Client: Which surface of the target does this antibody Fv cover?

Consultant: The target is a DUF1652 domain-containing protein from Pseudomonas. The Fv covers a strand, its flanking loops and a neighboring helix, where hydrophobic side chains lie among charged ones.

Client: Here is the target: MIAQAQLRRLIEQGFAPLACAFSTGADSTLTLRVYEPQSGRVDLVVTGINLRRLETEADVQAMIEELRYELQSNSINQLYLS

And the starting Fv: VH: QVQLVQSGAEVKKPGSSVKVSCKASGYTFSDGSISWVRQAPGQGLEYLGYIRIRFDAANYNDKFKGRVTITADKSTSTAYMELSSLRSEDTAVYYCARSDVYPGPYALDVWGQGTMVTVSS VL: DVVMTQSPLSLPVTLGQPASISCRSSQSFDPSYGGSSLYWFQQRPGQSPRRLIYKVSNRDSGVPDRFSGSGSGTDFTLKISRVEAEDVGVYYCMQKLLNTLTFGQGTKLEIK

Consultant: Numbering runs sequentially along each chain, without an antibody scheme. Every structure and change in binding we discuss is a prediction, not a measurement.

Client: The first candidate is light Gly34Ser in CDR-L1, where glycine makes a backbone-to-backbone hydrogen bond with target Val42. What happens?

Consultant: The swap is computed to be neutral, so the starting design remains the current lead. Serine rests against target Asp43, but the Val42 bond goes, as does heavy Val101's backbone bond to target Tyr69. Gains and losses may cancel.

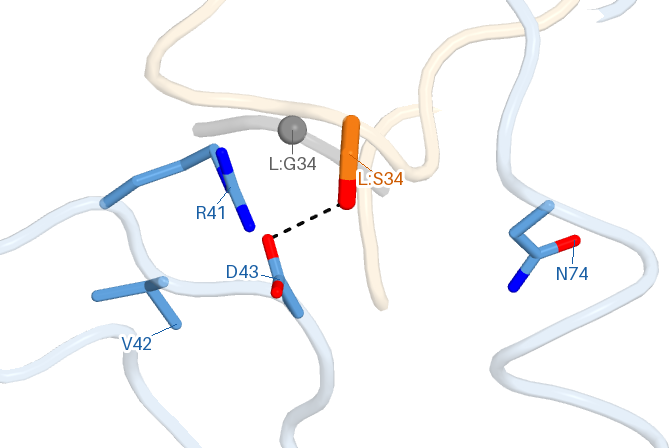
Light Gly34Ser near target Val42 and Asp43, with the old residue gray, the new one orange and the target blue. Each close-up shows one of several predicted models, with close polar atoms joined by dashes; the discussion ignores those that don't recur across predictions.

Client: And light Gly34Arg, replacing that same backbone-bonded glycine?

Consultant: It is predicted to stabilize the complex and becomes the current lead. Arginine keeps the Val42 bond, lies against target Arg41 and Asp43, and forms a salt bridge with the latter. These additions plausibly outweigh repulsion from Arg41, though contacts also shift elsewhere.

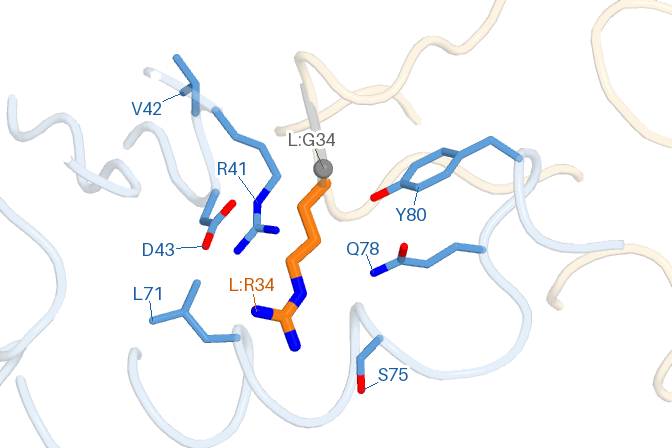
Light Gly34Arg with target Arg41, Val42 and Asp43.

Client: In CDR-H2, heavy Asp56 hydrogen-bonds to target Asn50 and forms a salt bridge with target Arg53. What about Asp56Trp?

Consultant: Predicted binding is about the same, and the swap is not kept. Tryptophan loses both polar links but still touches Arg53; its broad ring may compensate.

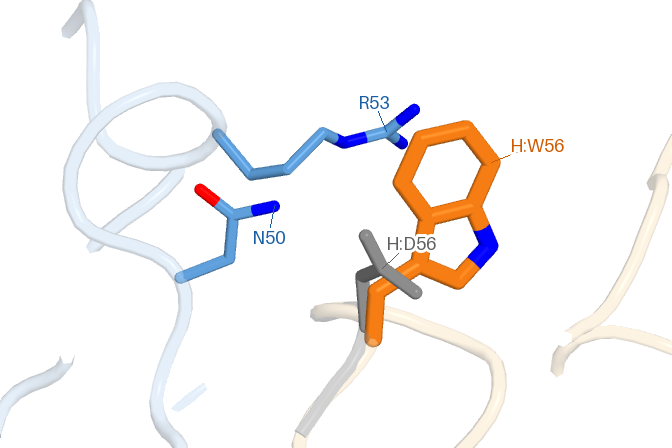
Heavy Asp56Trp beside target Asn50 and Arg53.

Client: Heavy Tyr102, in CDR-H3, leans on target Tyr69. How does Tyr102Phe fare?

Consultant: It is computed to be neutral, leaving the current lead in place. Phenylalanine contacts target Tyr69 and Glu66, while heavy Pro105 loses touch with target Ser73. The hydroxyl seems dispensable.

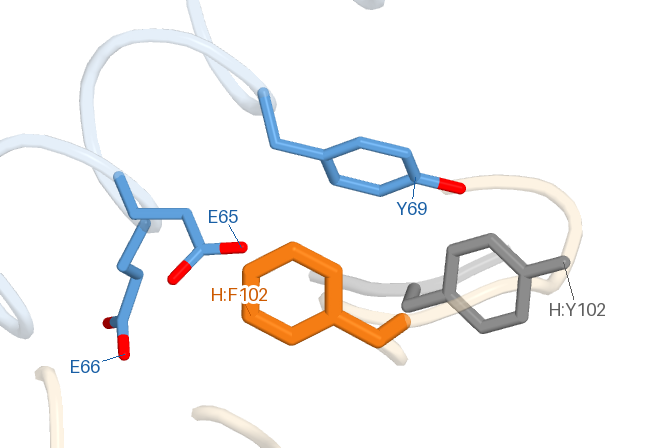
Heavy Tyr102Phe near target Glu66 and Tyr69.

Client: What of heavy Arg54Lys in CDR-H2, where arginine forms a salt bridge with target Glu66?

Consultant: No clear change in stability is predicted, so arginine stays. Lysine lies against target Ala62 and Glu66 without that bridge, and light Arg34's bridge to target Asp43 also disappears. Neither pairing appears essential.

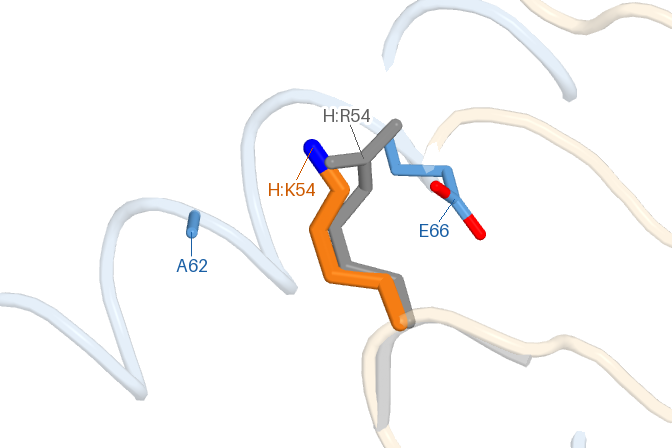
Heavy Arg54Lys with target Ala62 and Glu66.

Client: The next candidate combines heavy Phe55Tyr and Asn59Tyr in CDR-H2 with light Ser37Asp in CDR-L1. Phe55 sits on target Val46, Met63 and Leu67, Asn59 hydrogen-bonds to target Thr47, and Ser37 grazes target Asn77 and Leu79.

Consultant: Together they are predicted to destabilize the complex severely, and all are dropped. The Fv cannot be placed reliably, so its new contacts are unknown. A hydroxyl in a hydrophobic patch or a bulky ring at a small polar site could be costly, but no swap can be blamed individually.

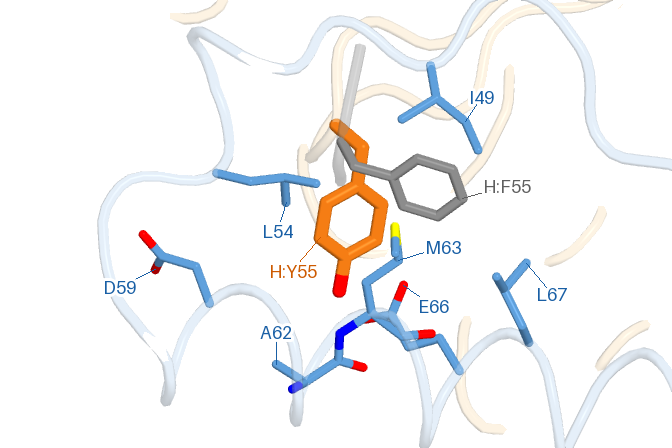
Heavy Phe55Tyr near target Ile49, Met63 and Leu67.

Client: Heavy Ala58, also in CDR-H2, hydrogen-bonds through its backbone to target Thr47. What does Ala58Thr do?

Consultant: This swap is computed to be favorable and joins light Arg34 in the current lead. Threonine makes the same bond, so the contacts do not explain the gain. Its branched side chain might steady the local backbone.

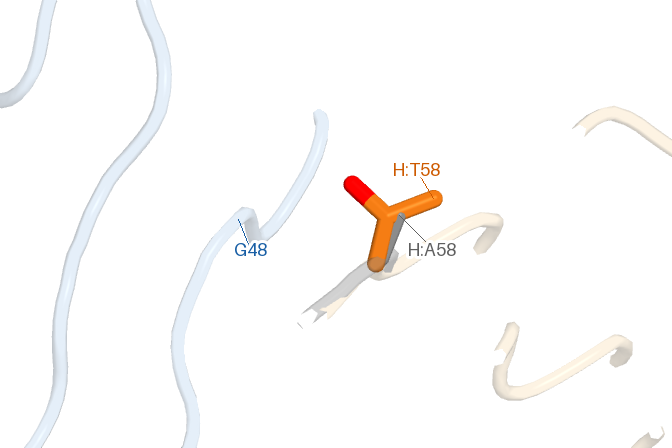
Heavy Ala58Thr beside target Gly48.

Client: Now take heavy Arg54Ser with heavy Val101Lys and Tyr106Phe in CDR-H3. Arg54 touches target Ala62 and pairs with Glu66, Val101 contacts target Glu66 and Tyr69, and Tyr106 meets target Ser73.

Consultant: The computed net effect is neutral, and none is retained. Serine hydrogen-bonds to Glu66, lysine keeps valine's partners, and phenylalanine only brushes target Glu70. Elsewhere, added packing may offset lost hydrogen bonds, though the separate effects are unresolved.

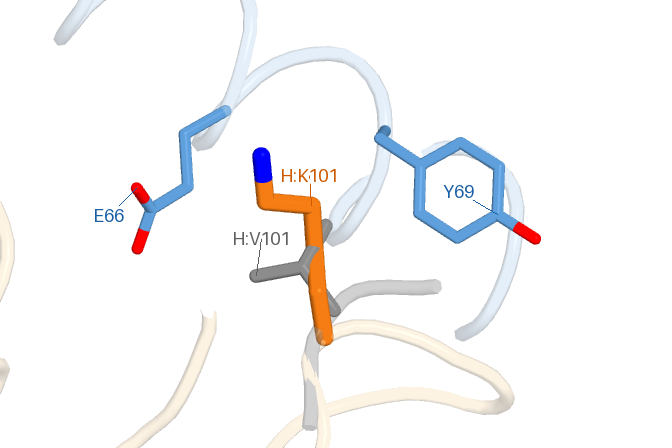
Heavy Val101Lys with target Glu66 and Tyr69.

Client: How about heavy Asp56Glu, given aspartate's links to target Asn50 and Arg53?

Consultant: Predicted stability holds level, so the current lead stands. Glutamate gives up the Asn50 hydrogen bond but preserves the packing and salt bridge with Arg53. As with tryptophan, contact with Arg53 may be enough.

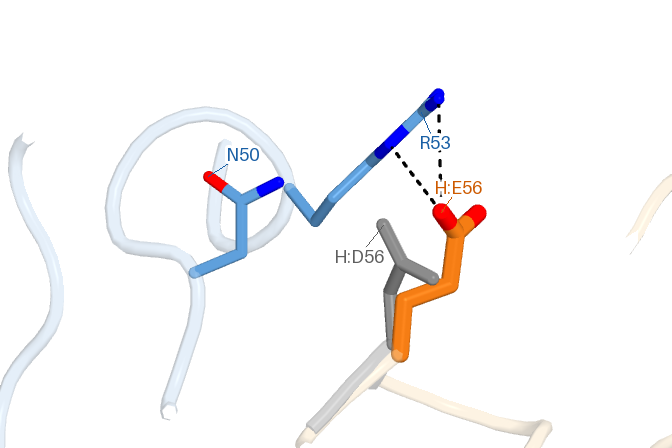
Heavy Asp56Glu near target Asn50 and Arg53.

Client: And heavy Arg54Tyr, replacing the arginine that touches target Ala62 and pairs with Glu66?

Consultant: That is computed to be strongly unfavorable and is set aside. No dependable bound arrangement emerges. Since serine is tolerated here, at least in combination, lost charge alone is an unlikely cause. A rigid ring may fit poorly against the target helix.

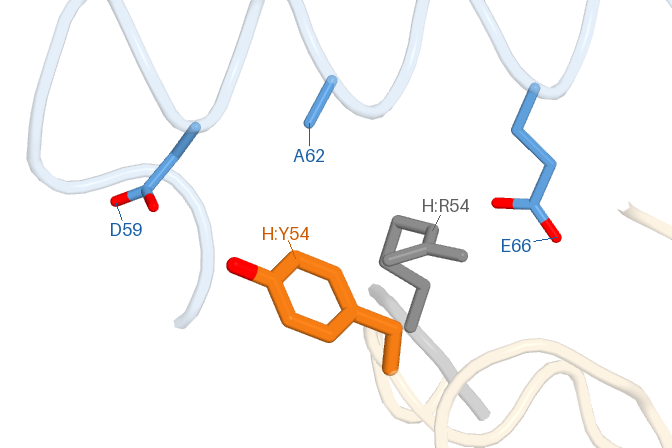
Heavy Arg54Tyr with target Asp59, Ala62 and Glu66.

Client: Light Pro31 in CDR-L1 only skims target Arg41. What follows from Pro31Glu?

Consultant: Essentially no change in predicted binding, and proline stays. Glutamate finds no lasting partner on the target, probably because it sits too far out to pair with Arg41.

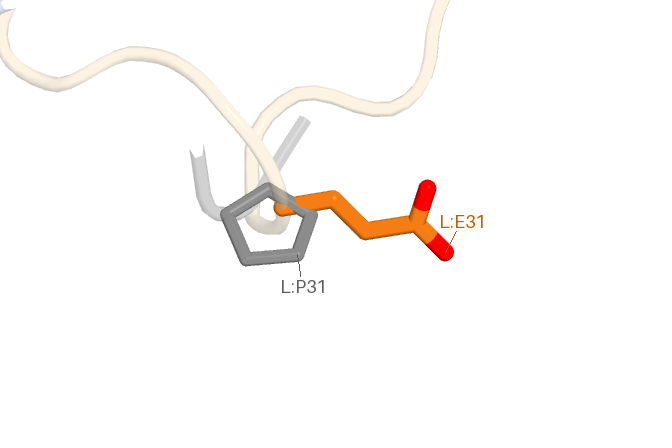
Light Pro31Glu, with no target residue close enough to draw.

Client: In the current lead, light Arg34 rests on target Arg41 and Asp43 and bonds to the Val42 backbone. What about Arg34Tyr?

Consultant: It is computed to be neither favorable nor unfavorable, so arginine remains. Tyrosine touches all three, hydrogen-bonding to the Val42 and Asp43 backbones and the Asp43 side chain. Other contacts form too, but light Ser32 and heavy Pro103 lose backbone bonds to the target, which may even things out.

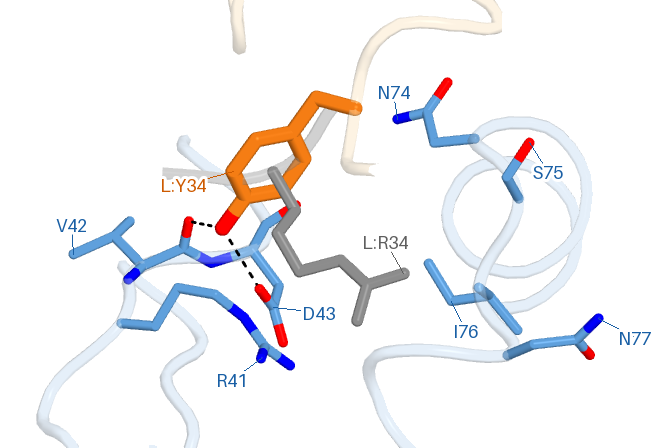
Light Arg34Tyr beside target Arg41, Val42 and Asp43.

Client: Another candidate has heavy Arg52Tyr in CDR-H2, light Ser32Asn in CDR-L1 and light Asn99Gln in CDR-L3. Arg52 touches target Val46 and forms a salt bridge with Glu70, Ser32 shares a backbone bond with target Val42, and Asn99 rests on target Val45.

Consultant: This set is predicted to destabilize the complex greatly and is not adopted. The modelled structure is too uncertain to read contacts from. Losing the Glu70 pairing is one possible cause, but no candidate tests these swaps separately.

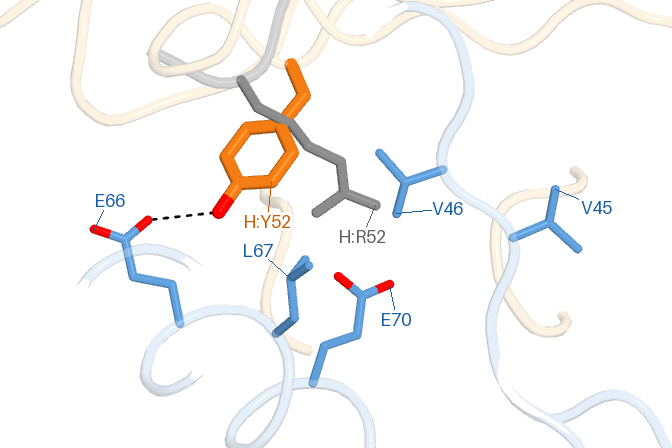
Heavy Arg52Tyr near target Val46, Leu67 and Glu70.

Client: What about heavy Asp56Glu, heavy Pro103Tyr and light Arg34Gly together? Asp56 engages target Asn50 and Arg53, the backbone of Pro103 in CDR-H3 bonds to target Tyr69, and Arg34 meets target Arg41, Val42 and Asp43.

Consultant: The combination is computed to be favorable and becomes the current lead. Glutamate holds the Arg53 salt bridge, and glycine keeps the Val42 bond without putting a positive charge beside Arg41. The new tyrosine only grazes target Glu70 and Ser73, while heavy Tyr102 gains contact with Ser73. Perhaps CDR-H3 settles differently without proline, but the contacts offer no clear explanation, and the credit belongs to the set.

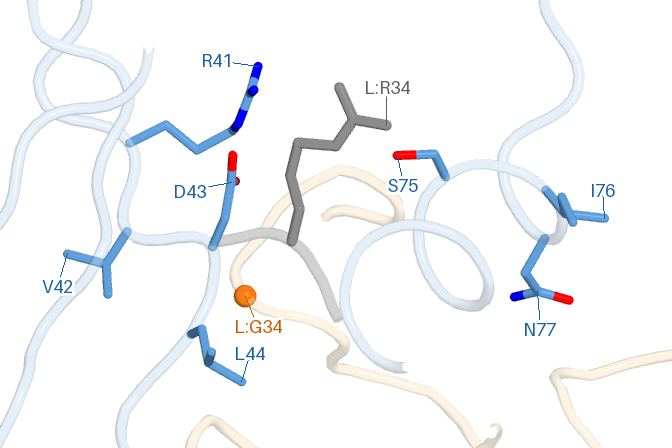
Light Arg34Gly with target Arg41, Val42 and Asp43.

Client: Light Asn99 lies against target Val45. How does Asn99Asp do?

Consultant: The predicted effect is neutral, and asparagine stays. Aspartate touches Val45 too, suggesting that shape matters more than charge here.

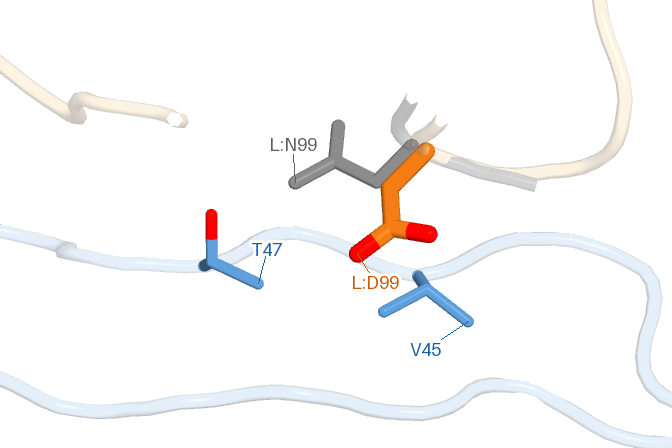
Light Asn99Asp near target Val45 and Thr47.

Client: Which design is best overall?

Consultant: The one carrying heavy Asp56Glu, Ala58Thr and Pro103Tyr, with light position 34 back at glycine. Relative to the start, these swaps are predicted to stabilize the complex greatly, and the interface is modelled with confidence.

Its sequence is: VH: QVQLVQSGAEVKKPGSSVKVSCKASGYTFSDGSISWVRQAPGQGLEYLGYIRIRFEATNYNDKFKGRVTITADKSTSTAYMELSSLRSEDTAVYYCARSDVYYGPYALDVWGQGTMVTVSS VL: DVVMTQSPLSLPVTLGQPASISCRSSQSFDPSYGGSSLYWFQQRPGQSPRRLIYKVSNRDSGVPDRFSGSGSGTDFTLKISRVEAEDVGVYYCMQKLLNTLTFGQGTKLEIK

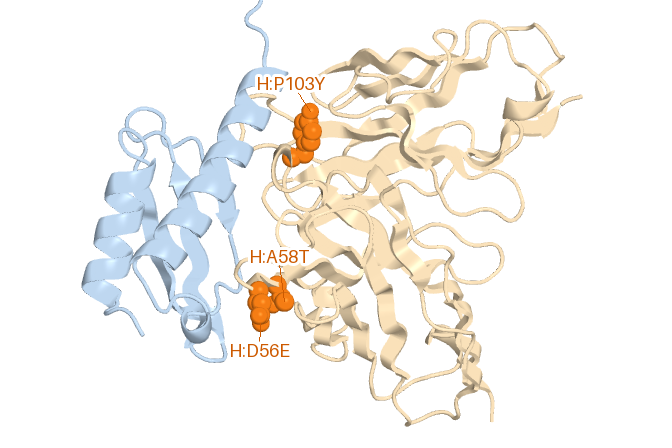
The whole final complex, with the target pale blue, the binder pale orange and side chains that differ from the start as orange spheres.

Client: So what does this target want from a binder?

Consultant: The predictions favor an interface centered on CDR-H2. Heavy Arg52 and Arg54 pair with target Glu70 and Glu66, heavy Phe55 covers target Met63 and Leu67, and heavy Ala57 meets target Ile49. Heavy Asn59 and the backbone at heavy 58, where threonine is preferred to alanine, hydrogen-bond to target Thr47. Heavy 54 also accepts lysine, and heavy 56 takes either acidic residue or tryptophan against target Arg53.

Around that core, either tyrosine or phenylalanine at heavy 102 suits target Tyr69, while heavy Tyr103 is supported only alongside its companion swaps. Light 34 can hydrogen-bond to the target Val42 backbone as glycine, arginine or tyrosine, and light Leu98 and Asn99 cover target Val45.

The predictions argue against tyrosine at heavy 54, and against the combinations that put it at heavy 52 or at heavy 55 and 59. They also suggest that extra contacts count for little when others are lost in exchange.